A minibinder and its interface with a YceI-like protein

The target was a lipid/polyisoprenoid-binding YceI-like domain-containing protein from Bacteroidota.

Target sequence: MLTFAAIAWHTFAVFAQPQWKSDQKQSKLGFSVTSMGINEVHGLFKNFEATILSSKEDFSDAVFSLTVDAASIDTDIKRRDNDLRSDNFFDVENLPQITFRSTSITKTGPNTYKLTGDLSMHGVTKVVSMDLLYKGTTQDPTTKALTSGFQVTGTLKRSDFNIGRGFMASMVGDEVNINADGAFISQYTNP

The starting binder, 63 residues long: SVAEISKEFNVKLELLYFEFIQIMKKAKSPKERRKYLRIYLRIARELYSAFLKDLRKELRRRR

The predicted pose of the binder on its target:
């Protein structure tokens, strides 16, 4: 009797993995690129959804997933945003989504990790690695909701994704700096 | 085609000028304005050179 119940409980607990979902109000998916070699253009994607699957408090087993609406790109200048959405850059009518799914996470220091995964952008899929900082977990004293904070930084080459192919690096830099801040809310109440 | 090459050049030149205007709004001195103008002119020459190269290739292909 006890042995069967213990086996069933253990099996259920192994397959139940806590899920965290991004809170867009507290999260920002940002980037920067150089224009004309001297001007830093900053932008963000306003519409995205990210999730984390992890069963460890330090997130050392975490799997990150991200879906981004490419049309939500925003550099605070409408003319530039229209150019970025056009077939000269992201071609959002034909290629509306950017996706990422991590394939490994490796600790590099206290609360720091290398996050590696498949980035699909502009119809091209590439393996990329980013620096991940775990900023901690807080609990709302009223709702008891858990929120975990992360920052992702790194660089990409837009040429690897055929973005802006006709535009020389002297006009639009090839290196794109990524700076994302994510606030993730637990989808399960942890005791 | 010649028409496509010309259209692409015009699009790039318009984008370059737009970005040049954005950086000129940030210029705080005549020295910075001259610096930004020199950068713009250098990139415009690169763009024009690339355009002429593409045009020359296309005209040879049609011979």

The site on the target had three main parts: a mostly strand segment carrying S35, M36, I38 and N39; a charged helical patch of R79, R80 and D83, with I77 and F89 in nearby loops; and a largely hydrophobic loop carrying G166, F167, M168, S170 and M171. The binder met it with two helices. All structures and outcomes here were computed, and none was measured experimentally. Each mutant was made from the working design, the best binder up to that point, and compared with it. Edits always refer to the binder.

The first mutant was L16M/Q22N, in helix 1. L16 lay against target M36 and M171, and Q22 against target I77. Introducing the pair was predicted to lower binding. M16 kept both partners, while N22 only grazed target I77 and R80. Asparagine is one carbon shorter than glutamine, so lost reach may have been the cause, although the more flexible methionine could also have contributed.

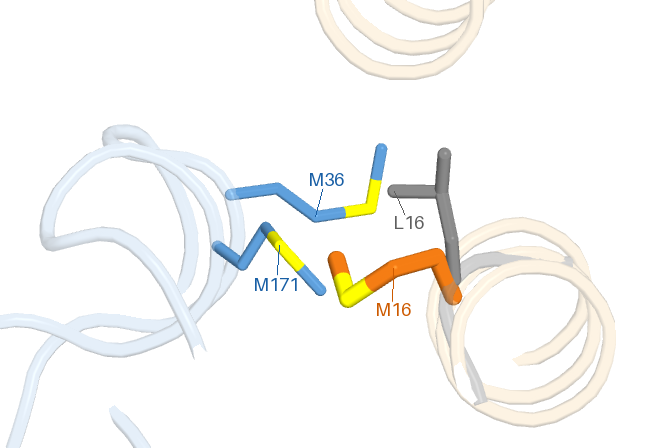
L16M beside target M36 and M171, with the old side chain in gray, the new one in orange and target residues in blue. Throughout, dashed lines are the polar contacts of just the one model drawn; a bond that most other predictions lack is treated as absent in the text.

K12R/L15N also lay in helix 1. K12 hydrogen-bonded to the backbone of target G166 and touched both it and F167, while L15 rested on target D83, F89 and F167. The modelled binder held the target about as well as before, and the starting design was retained. R12 reproduced the lysine's contacts, and N15 lost target F89 but kept F167 and hydrogen-bonded to D83. The new polar bond may have offset the lost packing.

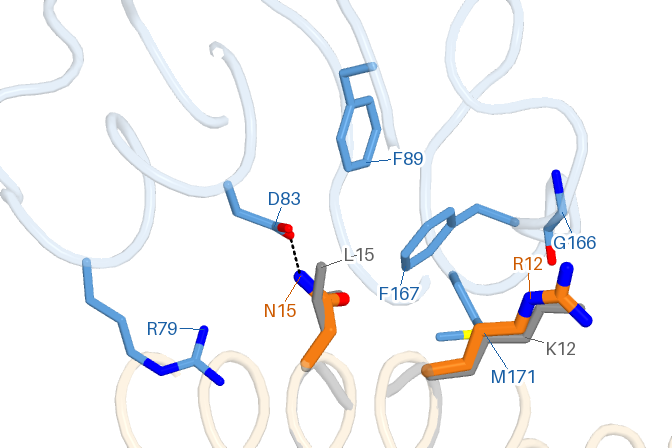
K12R/L15N with target D83, F89, G166 and F167.

In helix 2, I43W/L47A enlarged one side chain and shrank another. I43 had touched target M36, S170 and M171, and L47 target M168. According to the prediction, this mutant bound far worse than the working design. No reliable bound structure emerged, so there were no new contacts to read. Tryptophan may have crowded the methionines, alanine may have left a gap, or both.

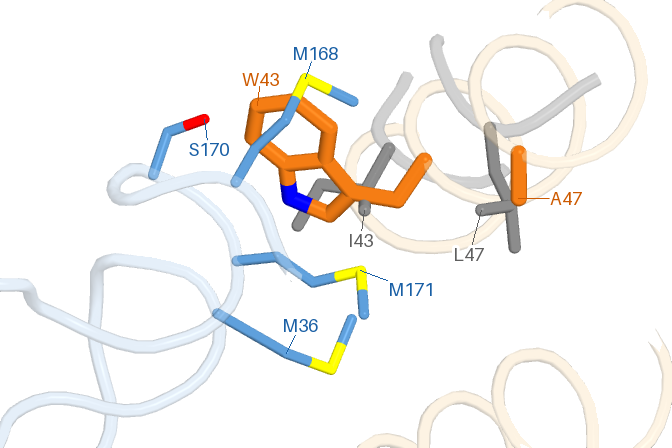
I43W/L47A with target M36, M168, S170 and M171.

E8F/L15I changed two residues of helix 1. E8 had no lasting contact with the target, and L15 lay on target D83, F89 and F167. The pair was computed to enhance affinity and became part of the working design. F8 found no steady partner either, and I15 kept target D83 and F167 while losing F89. These contacts did not explain the gain, and neither edit could be credited alone.

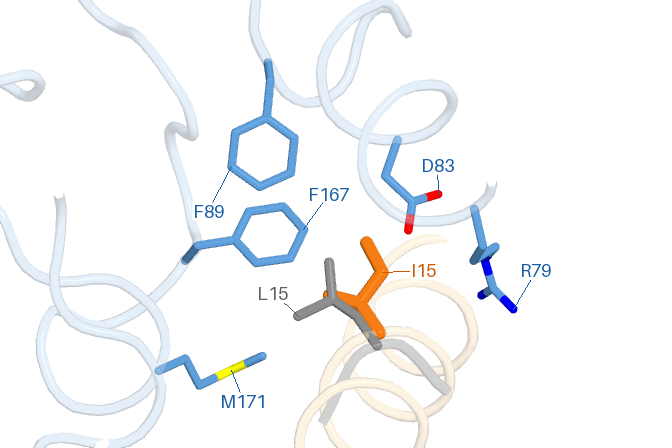
L15I with target R79, D83, F89, F167 and M171.

I43N/E46D altered helix 2, where I43 sat against target M36, S170 and M171, and E46 touched target M168 and hydrogen-bonded to S170. Introducing these edits was predicted to lower binding sharply. N43 bonded to target S170 and still touched M171, but lost M36. D46 kept target M168 and lost the hydrogen bond. A bond from position 43 was probably poor compensation for placing a polar amide among methionines and shortening the acid.

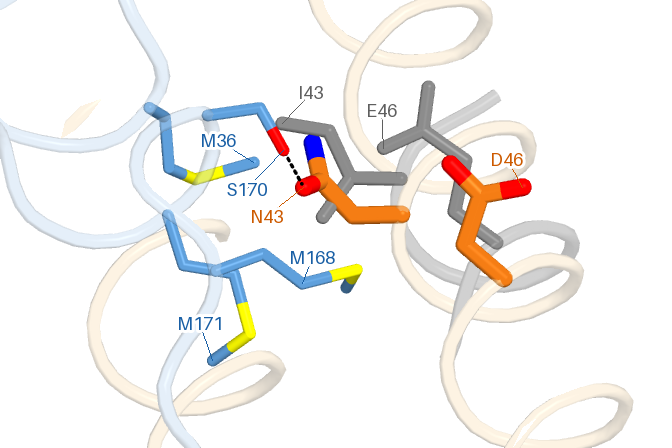
I43N/E46D with target M36, M168, S170 and M171.

E19D/F20I changed neighbours in helix 1 that both touched target M36. E19 also made a hydrogen bond to target S35 and a salt bridge, a pairing of opposite charges, with target R80. The edits made the binder much worse in the prediction, and it could not be placed on the target with confidence. The shorter acid may have fallen short of the arginine, and isoleucine may have been a poor substitute for a flat ring.

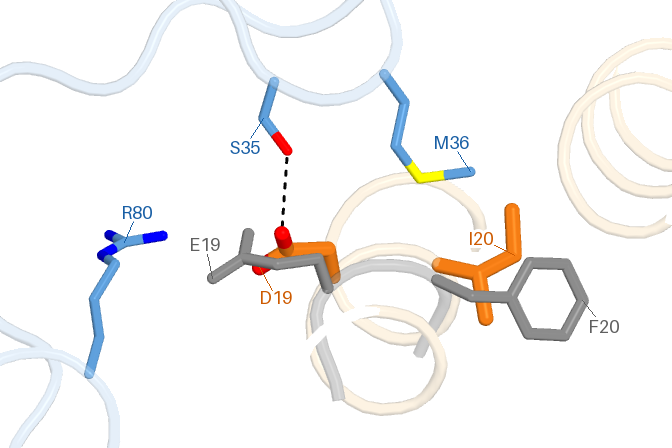
E19D/F20I with target S35, M36 and R80.

K12A/A50K removed a lysine from helix 1 and added one to helix 2. K12 had touched target G166 and F167 and bonded to the glycine's backbone, while A50 had no regular partner. According to the prediction, this mutant bound better, and it became the working design. A12 kept target F167, K50 lay against target G166 and M168, and binder F8 now settled on target G166 and F167. The small alanine plausibly made room for that ring while the new lysine's long carbon chain covered more of the loop, together outweighing the lost hydrogen bond.

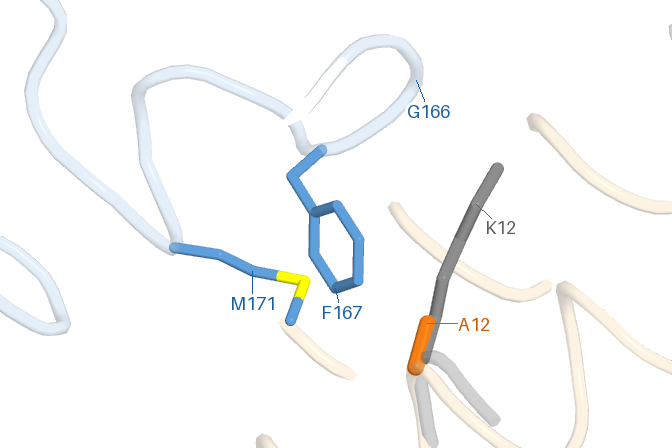
K12A with target G166, F167 and M171.

I23L/I39V made one edit in each helix. I23 had touched target M36, I38 and N39, and binder I39 had touched target I38. The pair was roughly neutral for computed affinity and was not carried forward. L23 kept the same partners, and V39 reached target M36 as well as I38. This patch seemed to accept aliphatic side chains of somewhat different shapes.

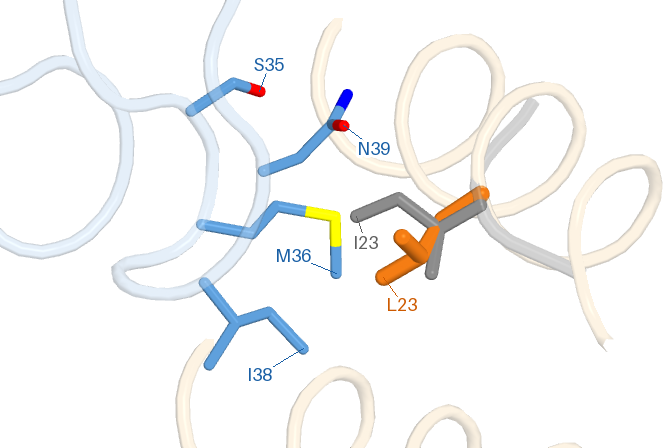
I23L with target S35, M36, I38 and N39.

F20Y/K35F replaced F20, which rested on target M36, and K35 of helix 2, which had no steady contact. Introducing the pair was predicted to leave binding about the same, and the working design stood. Y20 still lay on target M36, and F35 stayed uninvolved. Tyrosine preserves the aromatic ring, which was probably what mattered at position 20.

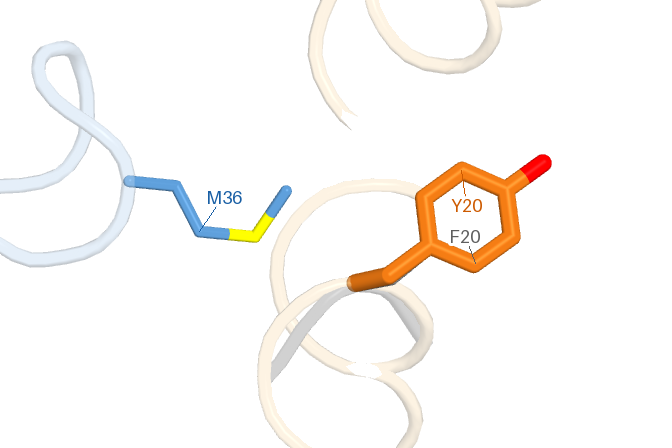
F20Y with target M36.

K26R/R56K exchanged basic residues. K26 in helix 1 hydrogen-bonded to target N39, while R56 in helix 2 had no lasting partner. The modelled binder bound much as before, so these edits were set aside too. R26 kept the bond and K56 gained no contact. Either long hydrogen-bond donor apparently suited the target's asparagine.

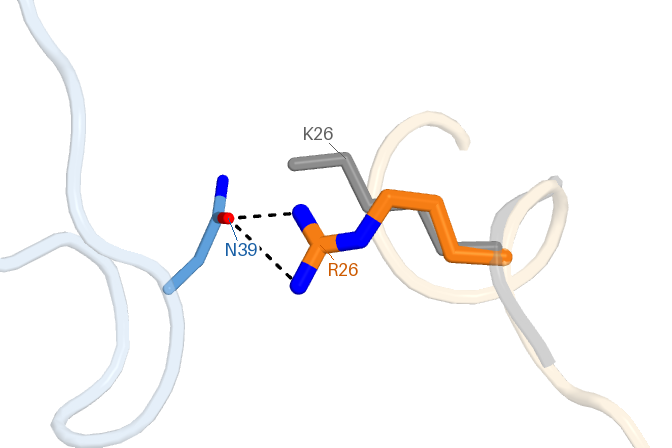
K26R with target N39.

F8Q/F20I removed two rings from helix 1: F8, on target G166 and F167, and F20, on target M36. According to the prediction, this mutant bound far worse than the working design. Q8 only brushed target G166. I20 still touched target M36 and binder A12 picked up target M171, but binder E19 lost its hold on target S35 and M36. The ring at position 8 probably helped cover the loop, and the one at 20 may have helped seat the neighbouring glutamate.

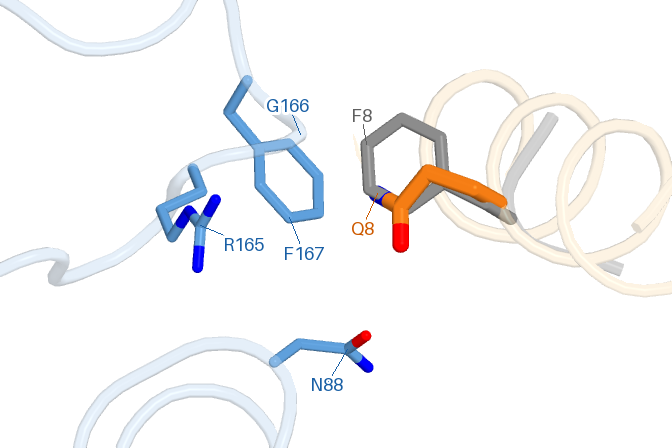
F8Q with target N88, R165, G166 and F167.

F18E/E46Y involved both helices. F18 lay on target I77 and R79, and E46 touched target M168 and bonded to S170. The pair greatly reduced computed affinity. E18 kept only target I77, and Y46 touched target S170 without the hydrogen bond. Elsewhere, binder F8, I15 and E19 lost target G166, F167 and M36, respectively. Binder F9 and I15 gained target F167 and R80, and binder E14 formed a salt bridge with target R79. Such scattered changes suggested that helix 1 had shifted into a less favourable position.

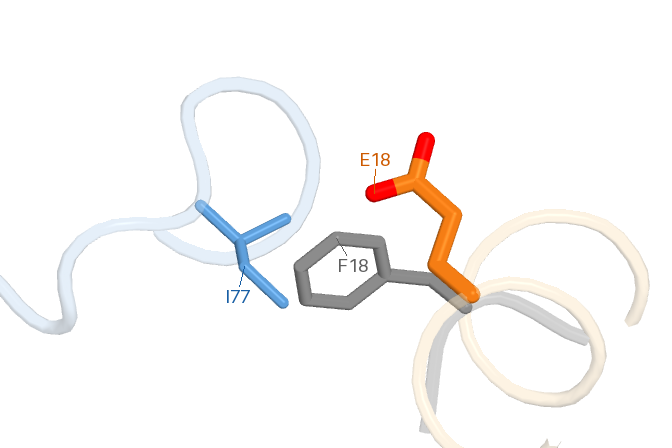
F18E with target I77, the old binder laid onto the new pose.

E19D/K26H shortened two polar residues of helix 1. E19 had engaged target S35, M36 and R80, and K26 had bonded to target N39. Introducing the pair was predicted to lower binding greatly. D19 kept target S35 and M36 but lost the R80 salt bridge, and H26 made no steady contact. Both side chains were probably too short, and a new bridge between binder E14 and target R79 did not make up the difference.

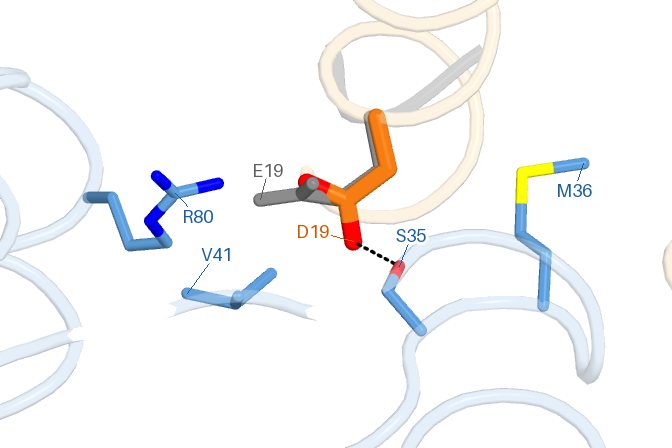
E19D with target S35, M36, V41 and R80.

E19Q/E46Y removed an acid from each helix: E19, which met target S35, M36 and R80, and E46, which met target M168 and S170. The edits made the modelled binder bind far worse. Q19 kept target S35 and M36 and bonded to the backbone of M171, but formed no salt bridge. Y46 touched target M168 without bonding to S170. Binder I43 and K50 lost target S170 and M168, respectively, while binder I15 gained target M171. Glutamine has glutamate's length without its charge, so charge likely mattered at position 19, though the tyrosine could also have caused the loss.

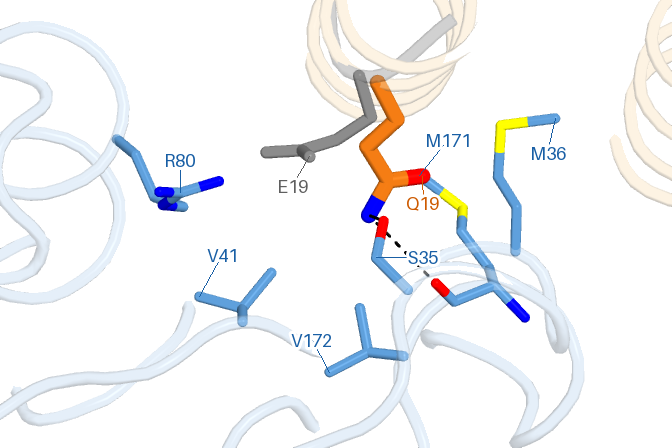
E19Q with target S35, M36, R80 and M171.

A12E/E46D edited both helices where they faced the target's hydrophobic loop. A12 touched target F167, and E46 touched target M168 and bonded to S170. According to the prediction, this mutant bound much worse, and its placement was too uncertain to show contacts. Lysine and arginine had both fitted at position 12 in the starting background, so negative charge was a likelier problem than size alone. Aspartate at 46 may again have missed the serine.

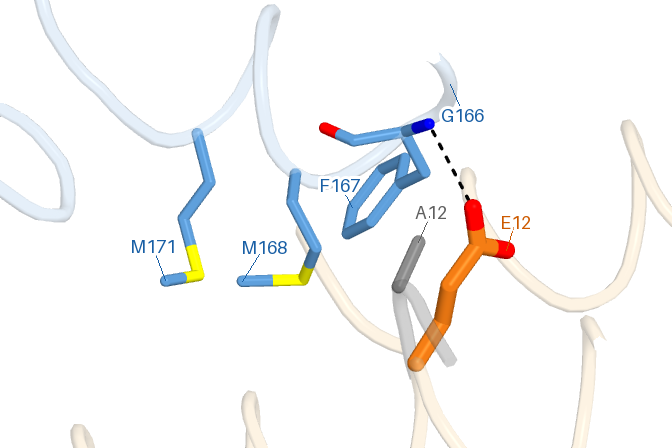
A12E with target G166, F167, M168 and M171.

F20V/I23R changed helix 1, where F20 touched target M36 and I23 touched target M36, I38 and N39. The pair strongly reduced predicted affinity. V20 kept its partner, but R23 retained only target N39 and brought its positive charge close to target R80. Binder L16, E19 and Q22 lost their contacts with target M171, S35 and I77, respectively, while binder A12 gained target M171. Repulsion and lost packing probably both contributed. As with F8Q/F20I, removing the ring at 20 coincided with loss of the neighbouring hydrogen bond.

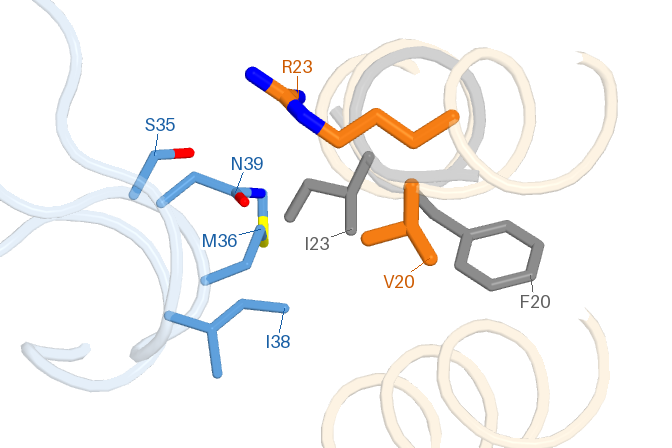
F20V/I23R with target S35, M36, I38 and N39.

F18L/Y40K replaced an aromatic residue in each helix. F18 lay on target I77 and R79, and Y40 on target M36. Introducing the pair was predicted to lower binding. L18 kept only target R79, and K40 scarcely reached target M36. Binder K50 lost target M168, although binder E14 gained a salt bridge to target R79 and binder I15 reached target M171. The broad rings probably covered these surfaces better than their replacements did.

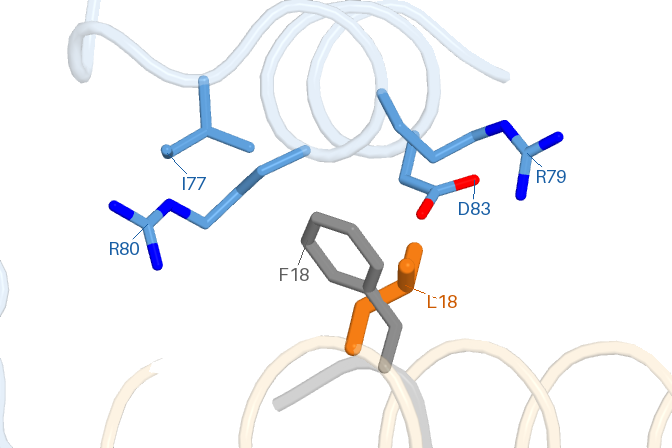
F18L with target I77, R79, R80 and D83.

The best design overall carried E8F/K12A/L15I/A50K. It was predicted to bind better than the starting binder, and its interface was modelled with confidence.

Final sequence: SVAEISKFFNVALEILYFEFIQIMKKAKSPKERRKYLRIYLRIARELYSKFLKDLRKELRRRR

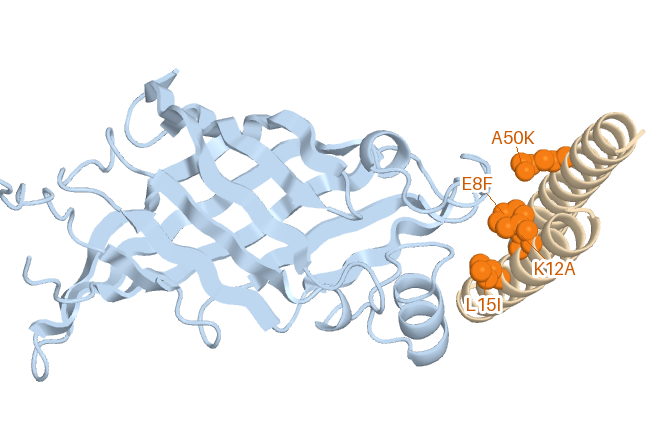
The whole final complex, with the target in pale blue, the binder in pale orange and the side chains that differ from the start as orange spheres.

Because edits came in pairs, preferences at single positions remain inferences. The predictions favoured broad hydrophobic cover of target M36, I38, M168 and M171, supplied by binder L16, F20, I23, Y36, I39, Y40, I43 and L47. Either phenylalanine or tyrosine served at binder position 20, and modest aliphatic swaps were tolerated at 23 and 39. Against target G166 to M168, the favoured combination was a ring at 8, a small residue at 12, isoleucine at 15 and lysine at 50. Binder F18 and Q22 covered target I77.

Among polar contacts, the predictions favoured long side chains: glutamate at binder position 19 for target S35 and R80, glutamate at 46 for target S170, and lysine or arginine at 26 for target N39. They argued against shortening or neutralising those glutamates, removing the rings at 8, 18, 20 or 40, putting a bulky or polar residue at 43, and placing an acid at 12 or a positive charge at 23.